Biochemist: How does this antibody Fv sit on its target, an RNA-binding S4 domain-containing protein from Actinomycetes?

Target: MNDVPVKLPIRLGQFLKLANLAESGAHARELVENGDVLLNGAPCTQRGKQLTEGDKVSAHGETITVVAE

Starting design: VH: QVQLVQSGAEVKKPGASVKVSCKASGYTFTDLLIHWVRQAPGQGLEWMGWIFPKKGRTNFAQIFQGRVTLTRDTSISTAYMDLNRLKSDDTAVYYCARPFPTKDNINGQTMGVWGAGTTVTVSS VL: DIQMTQSPSSLSASVGDRVTITCQASQDISKKLNWYQQQPGKAPKLLIYDATSLQTGVPSRFSGSGSGTDFTFTISSLQPEDIGTYYCQQFYTGVTFGGGTKLEIK

Folding the sequences together gives this model.
Amino acid sequence: MNDVPVKLPIRLGQFLKLANLAESGAHARELVENGDVLLNGAPCTQRGKQLTEGDKVSAHGETITVVAE
Amino acid sequence: QVQLVQSGAEVKKPGASVKVSCKASGYTFTDLLIHWVRQAPGQGLEWMGWIFPKKGRTNFAQIFQGRVTLTRDTSISTAYMDLNRLKSDDTAVYYCARPFPTKDNINGQTMGVWGAGTTVTVSS
Amino acid sequence: DIQMTQSPSSLSASVGDRVTITCQASQDISKKLNWYQQQPGKAPKLLIYDATSLQTGVPSRFSGSGSGTDFTFTISSLQPEDIGTYYCQQFYTGVTFGGGTKLEIK
Repeated sequence: MNDVPVKLPIRLGQFLKLANLAESGAHARELVENGDVLLNGAPCTQRGKQLTEGDKVSAHGETITVVAE
Repeated sequence: QVQLVQSGAEVKKPGASVKVSCKASGYTFTDLLIHWVRQAPGQGLEWMGWIFPKKGRTNFAQIFQGRVTLTRDTSISTAYMDLNRLKSDDTAVYYCARPFPTKDNINGQTMGVWGAGTTVTVSS
Repeated sequence: DIQMTQSPSSLSASVGDRVTITCQASQDISKKLNWYQQQPGKAPKLLIYDATSLQTGVPSRFSGSGSGTDFTFTISSLQPEDIGTYYCQQFYTGVTFGGGTKLEIK
């Protein structure tokens, strides 16, 4: 349902900003480093993690799926 | 340099509980999941669950819901697995494992570094 | 839970043979699948992650392919040290291991 088309490759930190799950780069960094971001249901603390089509990214109780443009 | 050192072998009676420890060194303990996987004699690998040490968040295989508890003590970089209401078919080697992280090449659900295993024997 | 059906459950092959092992997921798991080798008496060793990526230090004769529900693990030329049991593991929703494939040398 919640899909965000993006140009791949994209890193987790970039996606958080683009998908409005984070307000800024600093906010994205804080969320990731604190373990508040889930990738496919598990915490991901690496801002530089490259995402693939079909990945589910969750923050603030929202889950957004990565879709290739 | 990276190590996961597990507690020693345990012999238990049916109905008891067991607590296995997994002490991590050589990396920042709070950064990575710790998975727990068991293997009964002659059988395959069976995932039990993971804990994320930074926040204590856990996830469990459905068959272990209600019987397994995963905890950690971040001050001594140690994860714990408690299994209660033991049965003879819980006899197994219990492993802890963590992801094989690099700066740019990680998923949090690989099991790249493994402990040596802890044998738990449940017999009457 | 996602079930992983691994085939065959055992096989015997000669040194130099091409060996193929498959895993089938009960639903689409994208490329969220890893392969492990376990030699007798030892902890498992990660060989392939994300379906196709070779782990550092793993010989190039090992490879993986597939996406979605059907995955293949291949040893291009079997060596004596490749004996053991091979497991696939999905990580798209929770974690599930396949039942294992025991590989023996004829």

Structural biologist: Every structure and outcome here is predicted, with no measurement behind it. Numbering is sequential along each chain; HC and LC mark the binder's heavy and light chains, and unmarked residues are the target's. HC Leu33, HC Trp50 and HC Phe52 gather around Pro43. HC Lys55 forms a salt bridge with Asp36, and LC Lys32 another with Asp55.

Biochemist: HC Lys103 grazes Gln46. Is arginine in its place harmful or helpful?

Structural biologist: Neither, the prediction suggests. It hydrogen-bonds to Gln46 through its backbone, so the new side chain probably adds little.

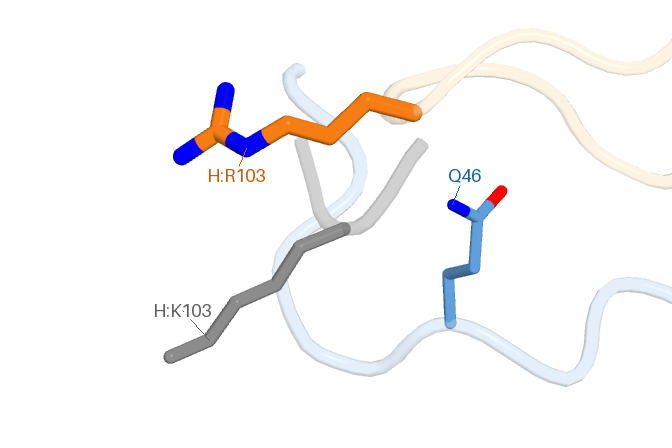
Arginine (orange) in place of HC Lys103 (gray), with target Gln46 (blue). Throughout, dashed lines are the polar contacts of just the one model drawn; the text counts only contacts that most of the models share.

Biochemist: HC Lys54 hydrogen-bonds to Glu33's backbone and rests against Asn34. Where does arginine there land relative to the reference, our best design so far?

Structural biologist: Below it, as computed, with no reliable placement. Its broader head may fit this helix end poorly.

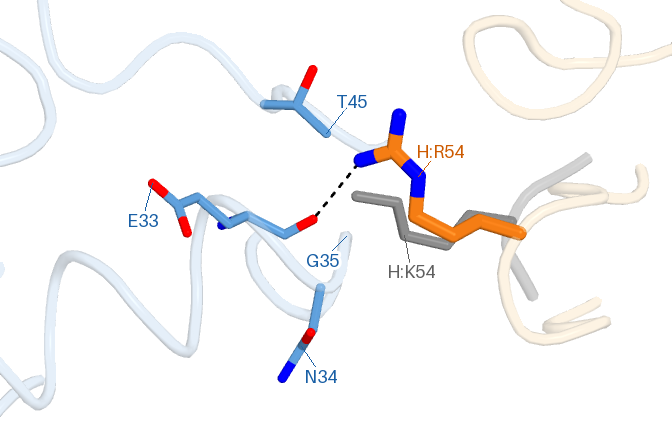
Arginine in place of HC Lys54, with target Glu33 and Asn34.

Biochemist: LC Asp50 makes no lasting target contact. Does glutamate there strengthen the hold?

Structural biologist: No, predicted binding stays roughly level. The longer acid reaches Lys49, and LC Ser30 hydrogen-bonds to Glu53's backbone. The cost of shedding water may offset the new salt bridge.

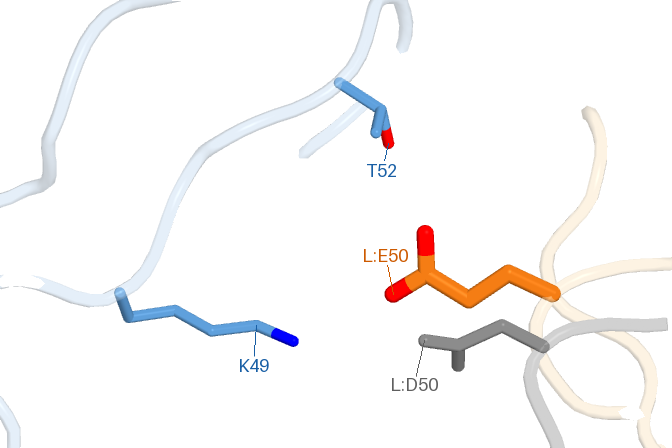
Glutamate in place of LC Asp50, with target Lys49 and Thr52.

Biochemist: HC Ile106 lies against Gln46. What's glutamate there likely to do?

Structural biologist: Likely nothing. It trades Gln46 for packing and a salt bridge with Lys49, apparently an even exchange.

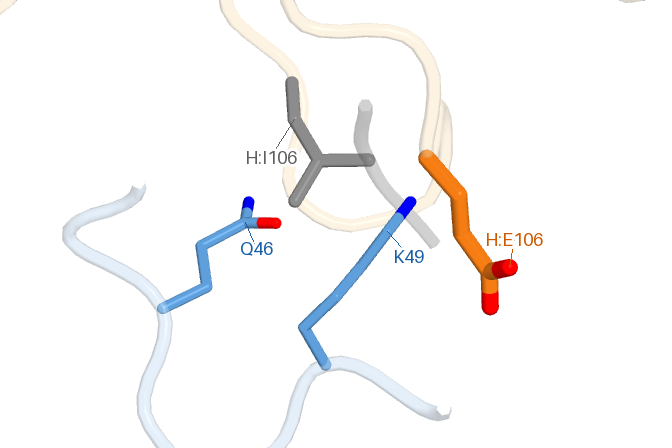
Glutamate in place of HC Ile106, with target Gln46 and Lys49.

Biochemist: HC Phe52 covers Gly35, Pro43 and Thr45. Is glutamine there better, worse or the same?

Structural biologist: Predicted worse, and its position is uncertain. A flexible amide probably cannot replace a flat ring against proline and glycine.

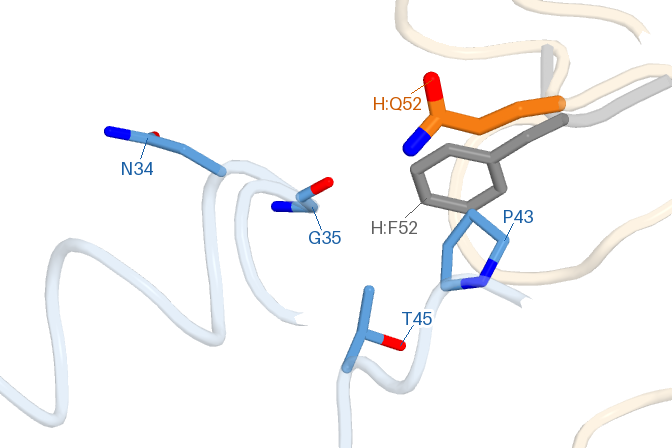
Glutamine in place of HC Phe52, overlaid on the reference pose, with target Gly35, Pro43 and Thr45.

Biochemist: Assume glutamine in place of LC Phe91, which just brushes Asn40. Is binding predicted to drop?

Structural biologist: Yes, and no dependable pose emerges. That faint contact hardly explains it; perhaps the ring supports neighbouring loops.

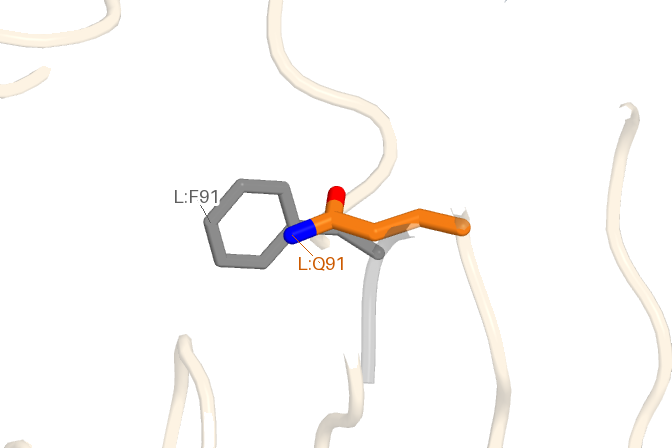
Glutamine in place of LC Phe91.

Biochemist: HC Asp104 has no consistent target partner. Is threonine there harmful or helpful?

Structural biologist: Harmful, by prediction, with the pose unresolved. Contacts offer no explanation, though aspartate might help shape CDR-H3.

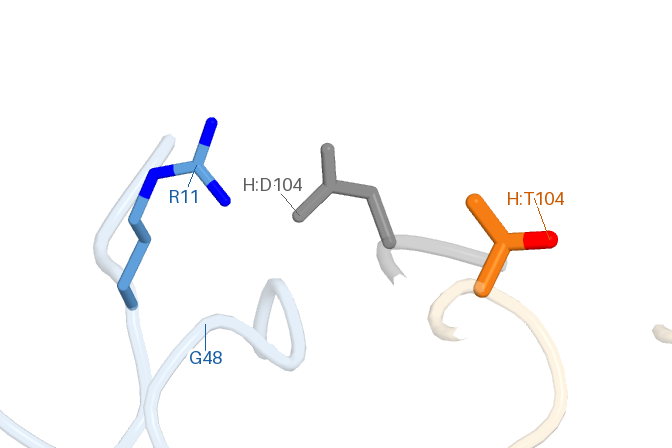
Threonine in place of HC Asp104, overlaid on the reference pose, with target Arg11 and Gly48.

Biochemist: HC Leu33 meets Pro43. Where does tyrosine there land?

Structural biologist: Below the reference, in the modelling. Its placement is unclear, but the ring may be too bulky.

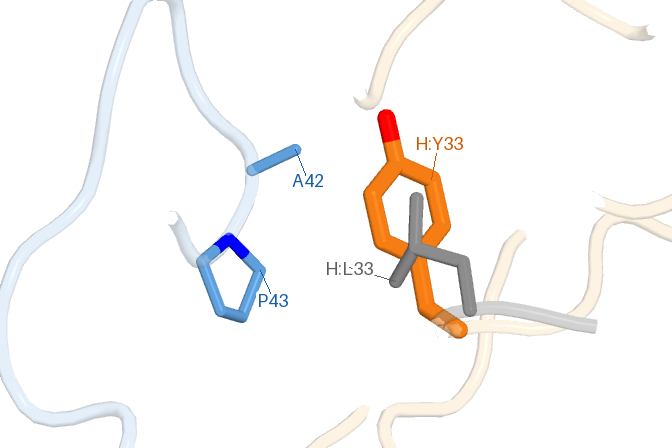
Tyrosine in place of HC Leu33, with target Ala42 and Pro43.

Biochemist: Does threonine in place of HC Phe52, the ring over Pro43, tighten the grip?

Structural biologist: No, predicted binding weakens, without a settled pose. As with glutamine, losing the broad nonpolar face is the likely cost.

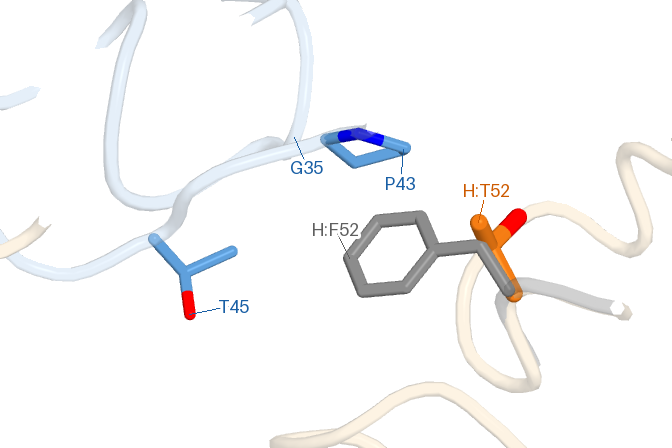
Threonine in place of HC Phe52, overlaid on the reference pose, with target Gly35, Pro43 and Thr45.

Biochemist: What should glutamine in place of HC Ile106, against Gln46, do to binding?

Structural biologist: No real change is expected. Glutamine also leans on Gln46, suggesting this contact tolerates a polar side chain.

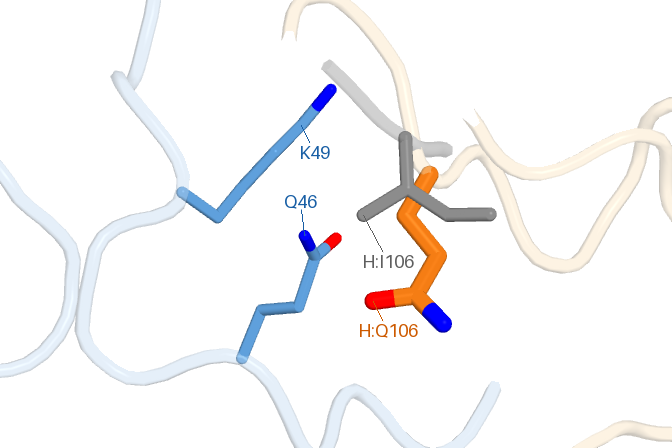
Glutamine in place of HC Ile106, with target Gln46 and Lys49.

Biochemist: HC Asp31 skims Thr45. Is serine there better, worse or the same?

Structural biologist: Computed to be worse, with no trustworthy geometry. So slight a contact leaves the loss unexplained.

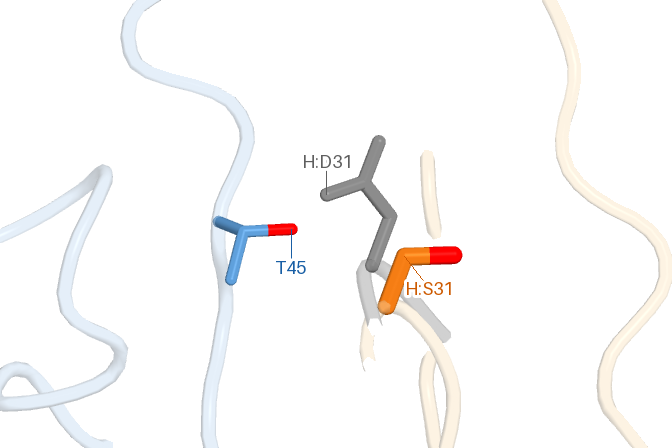
Serine in place of HC Asp31, with target Thr45.

Biochemist: Suppose phenylalanine in place of HC Leu33, beside Pro43. Does predicted binding drop?

Structural biologist: Yes, and the pose is again doubtful. Both rings lose here, which points to size or shape rather than tyrosine's hydroxyl.

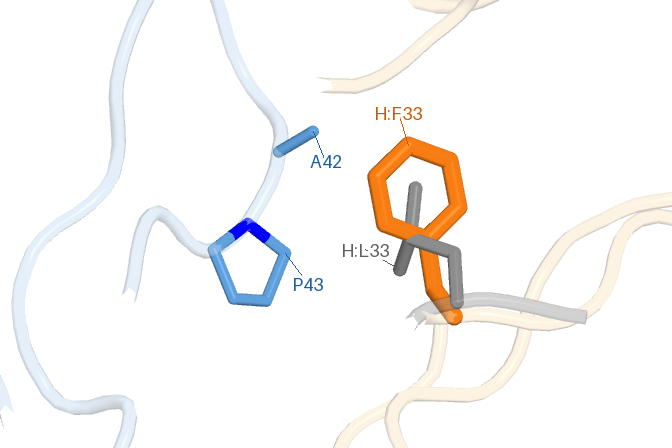
Phenylalanine in place of HC Leu33, with target Ala42 and Pro43.

Biochemist: HC Asn107 scarcely reaches Lys49. Is glutamate there harmful or helpful?

Structural biologist: Helpful, by a large predicted margin, so this variant replaces the starting design as the reference. Glutamate only brushes Leu39 and Lys49, while HC Lys55 and LC Ser30 gain hydrogen bonds to the backbones of Asn34 and Glu53, respectively. Attraction to the positive Lys49 may help seat the whole interface.

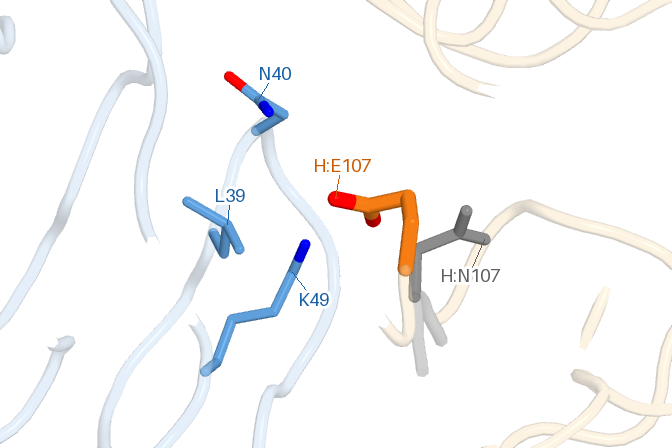
Glutamate in place of HC Asn107, with target Leu39, Asn40 and Lys49.

Biochemist: Where does leucine in place of HC Lys54, which hydrogen-bonds to Glu33's backbone, land against that reference?

Structural biologist: Above it, as predicted, and the mutation is kept. Leucine lightly touches Glu33, Asn34 and Gly35. HC Arg57 gains packing against Pro43, while HC Phe52 leaves Gly35 and HC Asp31's backbone loses a hydrogen bond to Thr45. Given arginine's result, a shorter, uncharged side chain may fit better here.

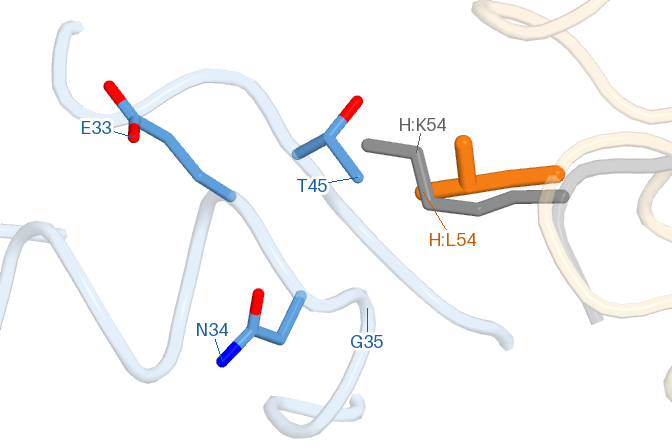
Leucine in place of HC Lys54, with target Glu33, Asn34 and Gly35.

Biochemist: LC Ser30 grazes Glu53. Does threonine there strengthen the hold?

Structural biologist: Yes, predicted binding improves, making this the reference. Threonine brushes Glu53 and Gly54, while LC Thr93 loses a hydrogen bond to Lys56. These contacts don't explain the gain; the branched side chain might steady the loop.

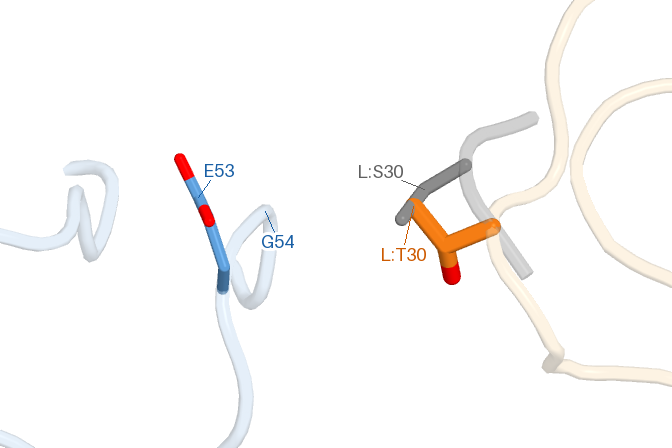
Threonine in place of LC Ser30, with target Glu53 and Gly54.

Biochemist: HC Gln109 hydrogen-bonds to Asn40's backbone and rests on Ala42. What's asparagine there likely to do?

Structural biologist: It is expected to diminish binding. The shorter amide keeps the bond but loses Ala42. HC Glu107 swaps a Lys49 salt bridge, present in the reference, for a hydrogen bond to Asn40. LC Tyr92 loses its Asn40 packing and its bond to Gly54's backbone. A new bond from HC Thr102's backbone to Gln46, and LC Lys32 packing against Asp55, apparently don't compensate.

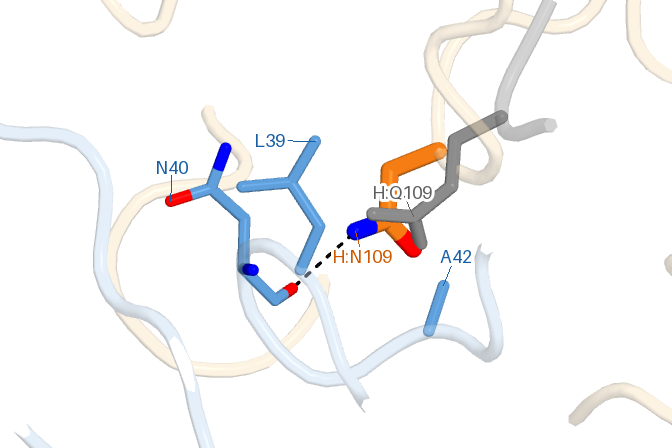
Asparagine in place of HC Gln109, with target Asn40 and Ala42.

Biochemist: HC Ile106 lies against Gln46 and bonds to it through its own backbone. Is tryptophan at this step better, worse or the same?

Structural biologist: Far worse, by prediction. It spreads over Pro43, Cys44 and Gln46, but the backbone bond disappears and LC Tyr92 comes off Asn40. Its bulk probably displaces the surrounding interface.

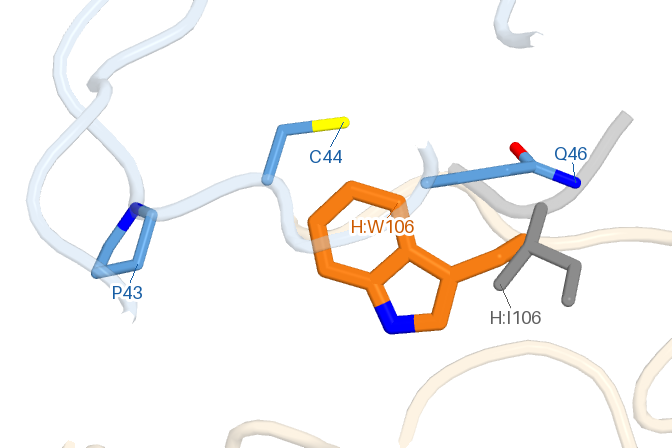
Tryptophan in place of HC Ile106, with target Pro43, Cys44 and Gln46.

Biochemist: Which design comes out best overall?

Structural biologist: The one with glutamate in place of HC Asn107, leucine in place of HC Lys54 and threonine in place of LC Ser30. It is predicted to bind far better than the start, with moderate confidence in its interface.

Final design: VH: QVQLVQSGAEVKKPGASVKVSCKASGYTFTDLLIHWVRQAPGQGLEWMGWIFPLKGRTNFAQIFQGRVTLTRDTSISTAYMDLNRLKSDDTAVYYCARPFPTKDNIEGQTMGVWGAGTTVTVSS VL: DIQMTQSPSSLSASVGDRVTITCQASQDITKKLNWYQQQPGKAPKLLIYDATSLQTGVPSRFSGSGSGTDFTFTISSLQPEDIGTYYCQQFYTGVTFGGGTKLEIK

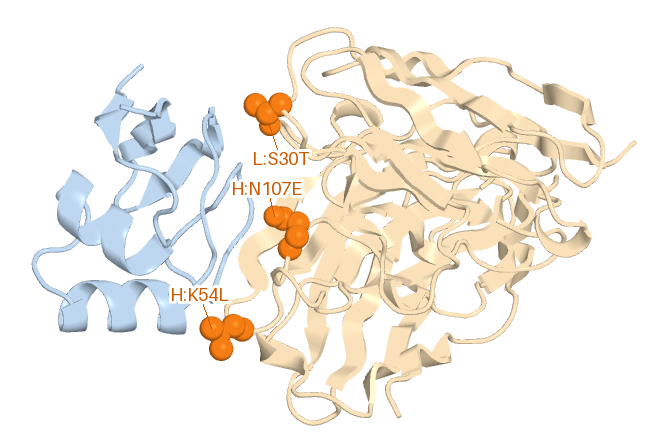
The final complex, with the target pale blue, the binder pale orange and the mutated side chains as orange spheres.

Biochemist: So what does this target want from a binder?

Structural biologist: The predictions favor an aromatic centre, HC Trp50 and HC Phe52 against Pro43, flanked by complementary charges: HC Lys55 with Asp36, LC Lys32 with Asp55, and HC Glu107 with Lys49. Placement matters, since acids reaching Lys49 from LC position 50 or HC position 106 bring no clear gain.

They also favor leucine at HC position 54 beside Asn34, threonine at LC position 30, HC Gln109's reach to Asn40 and Ala42, and LC Tyr92's ring across Asn40, Gly54 and Lys56.

They argue against rings at HC position 33, tryptophan at HC position 106, arginine at HC position 54 and polar replacements for HC Phe52. They also favor keeping HC Asp31, HC Asp104 and LC Phe91, a reminder that residues with little target contact can still matter.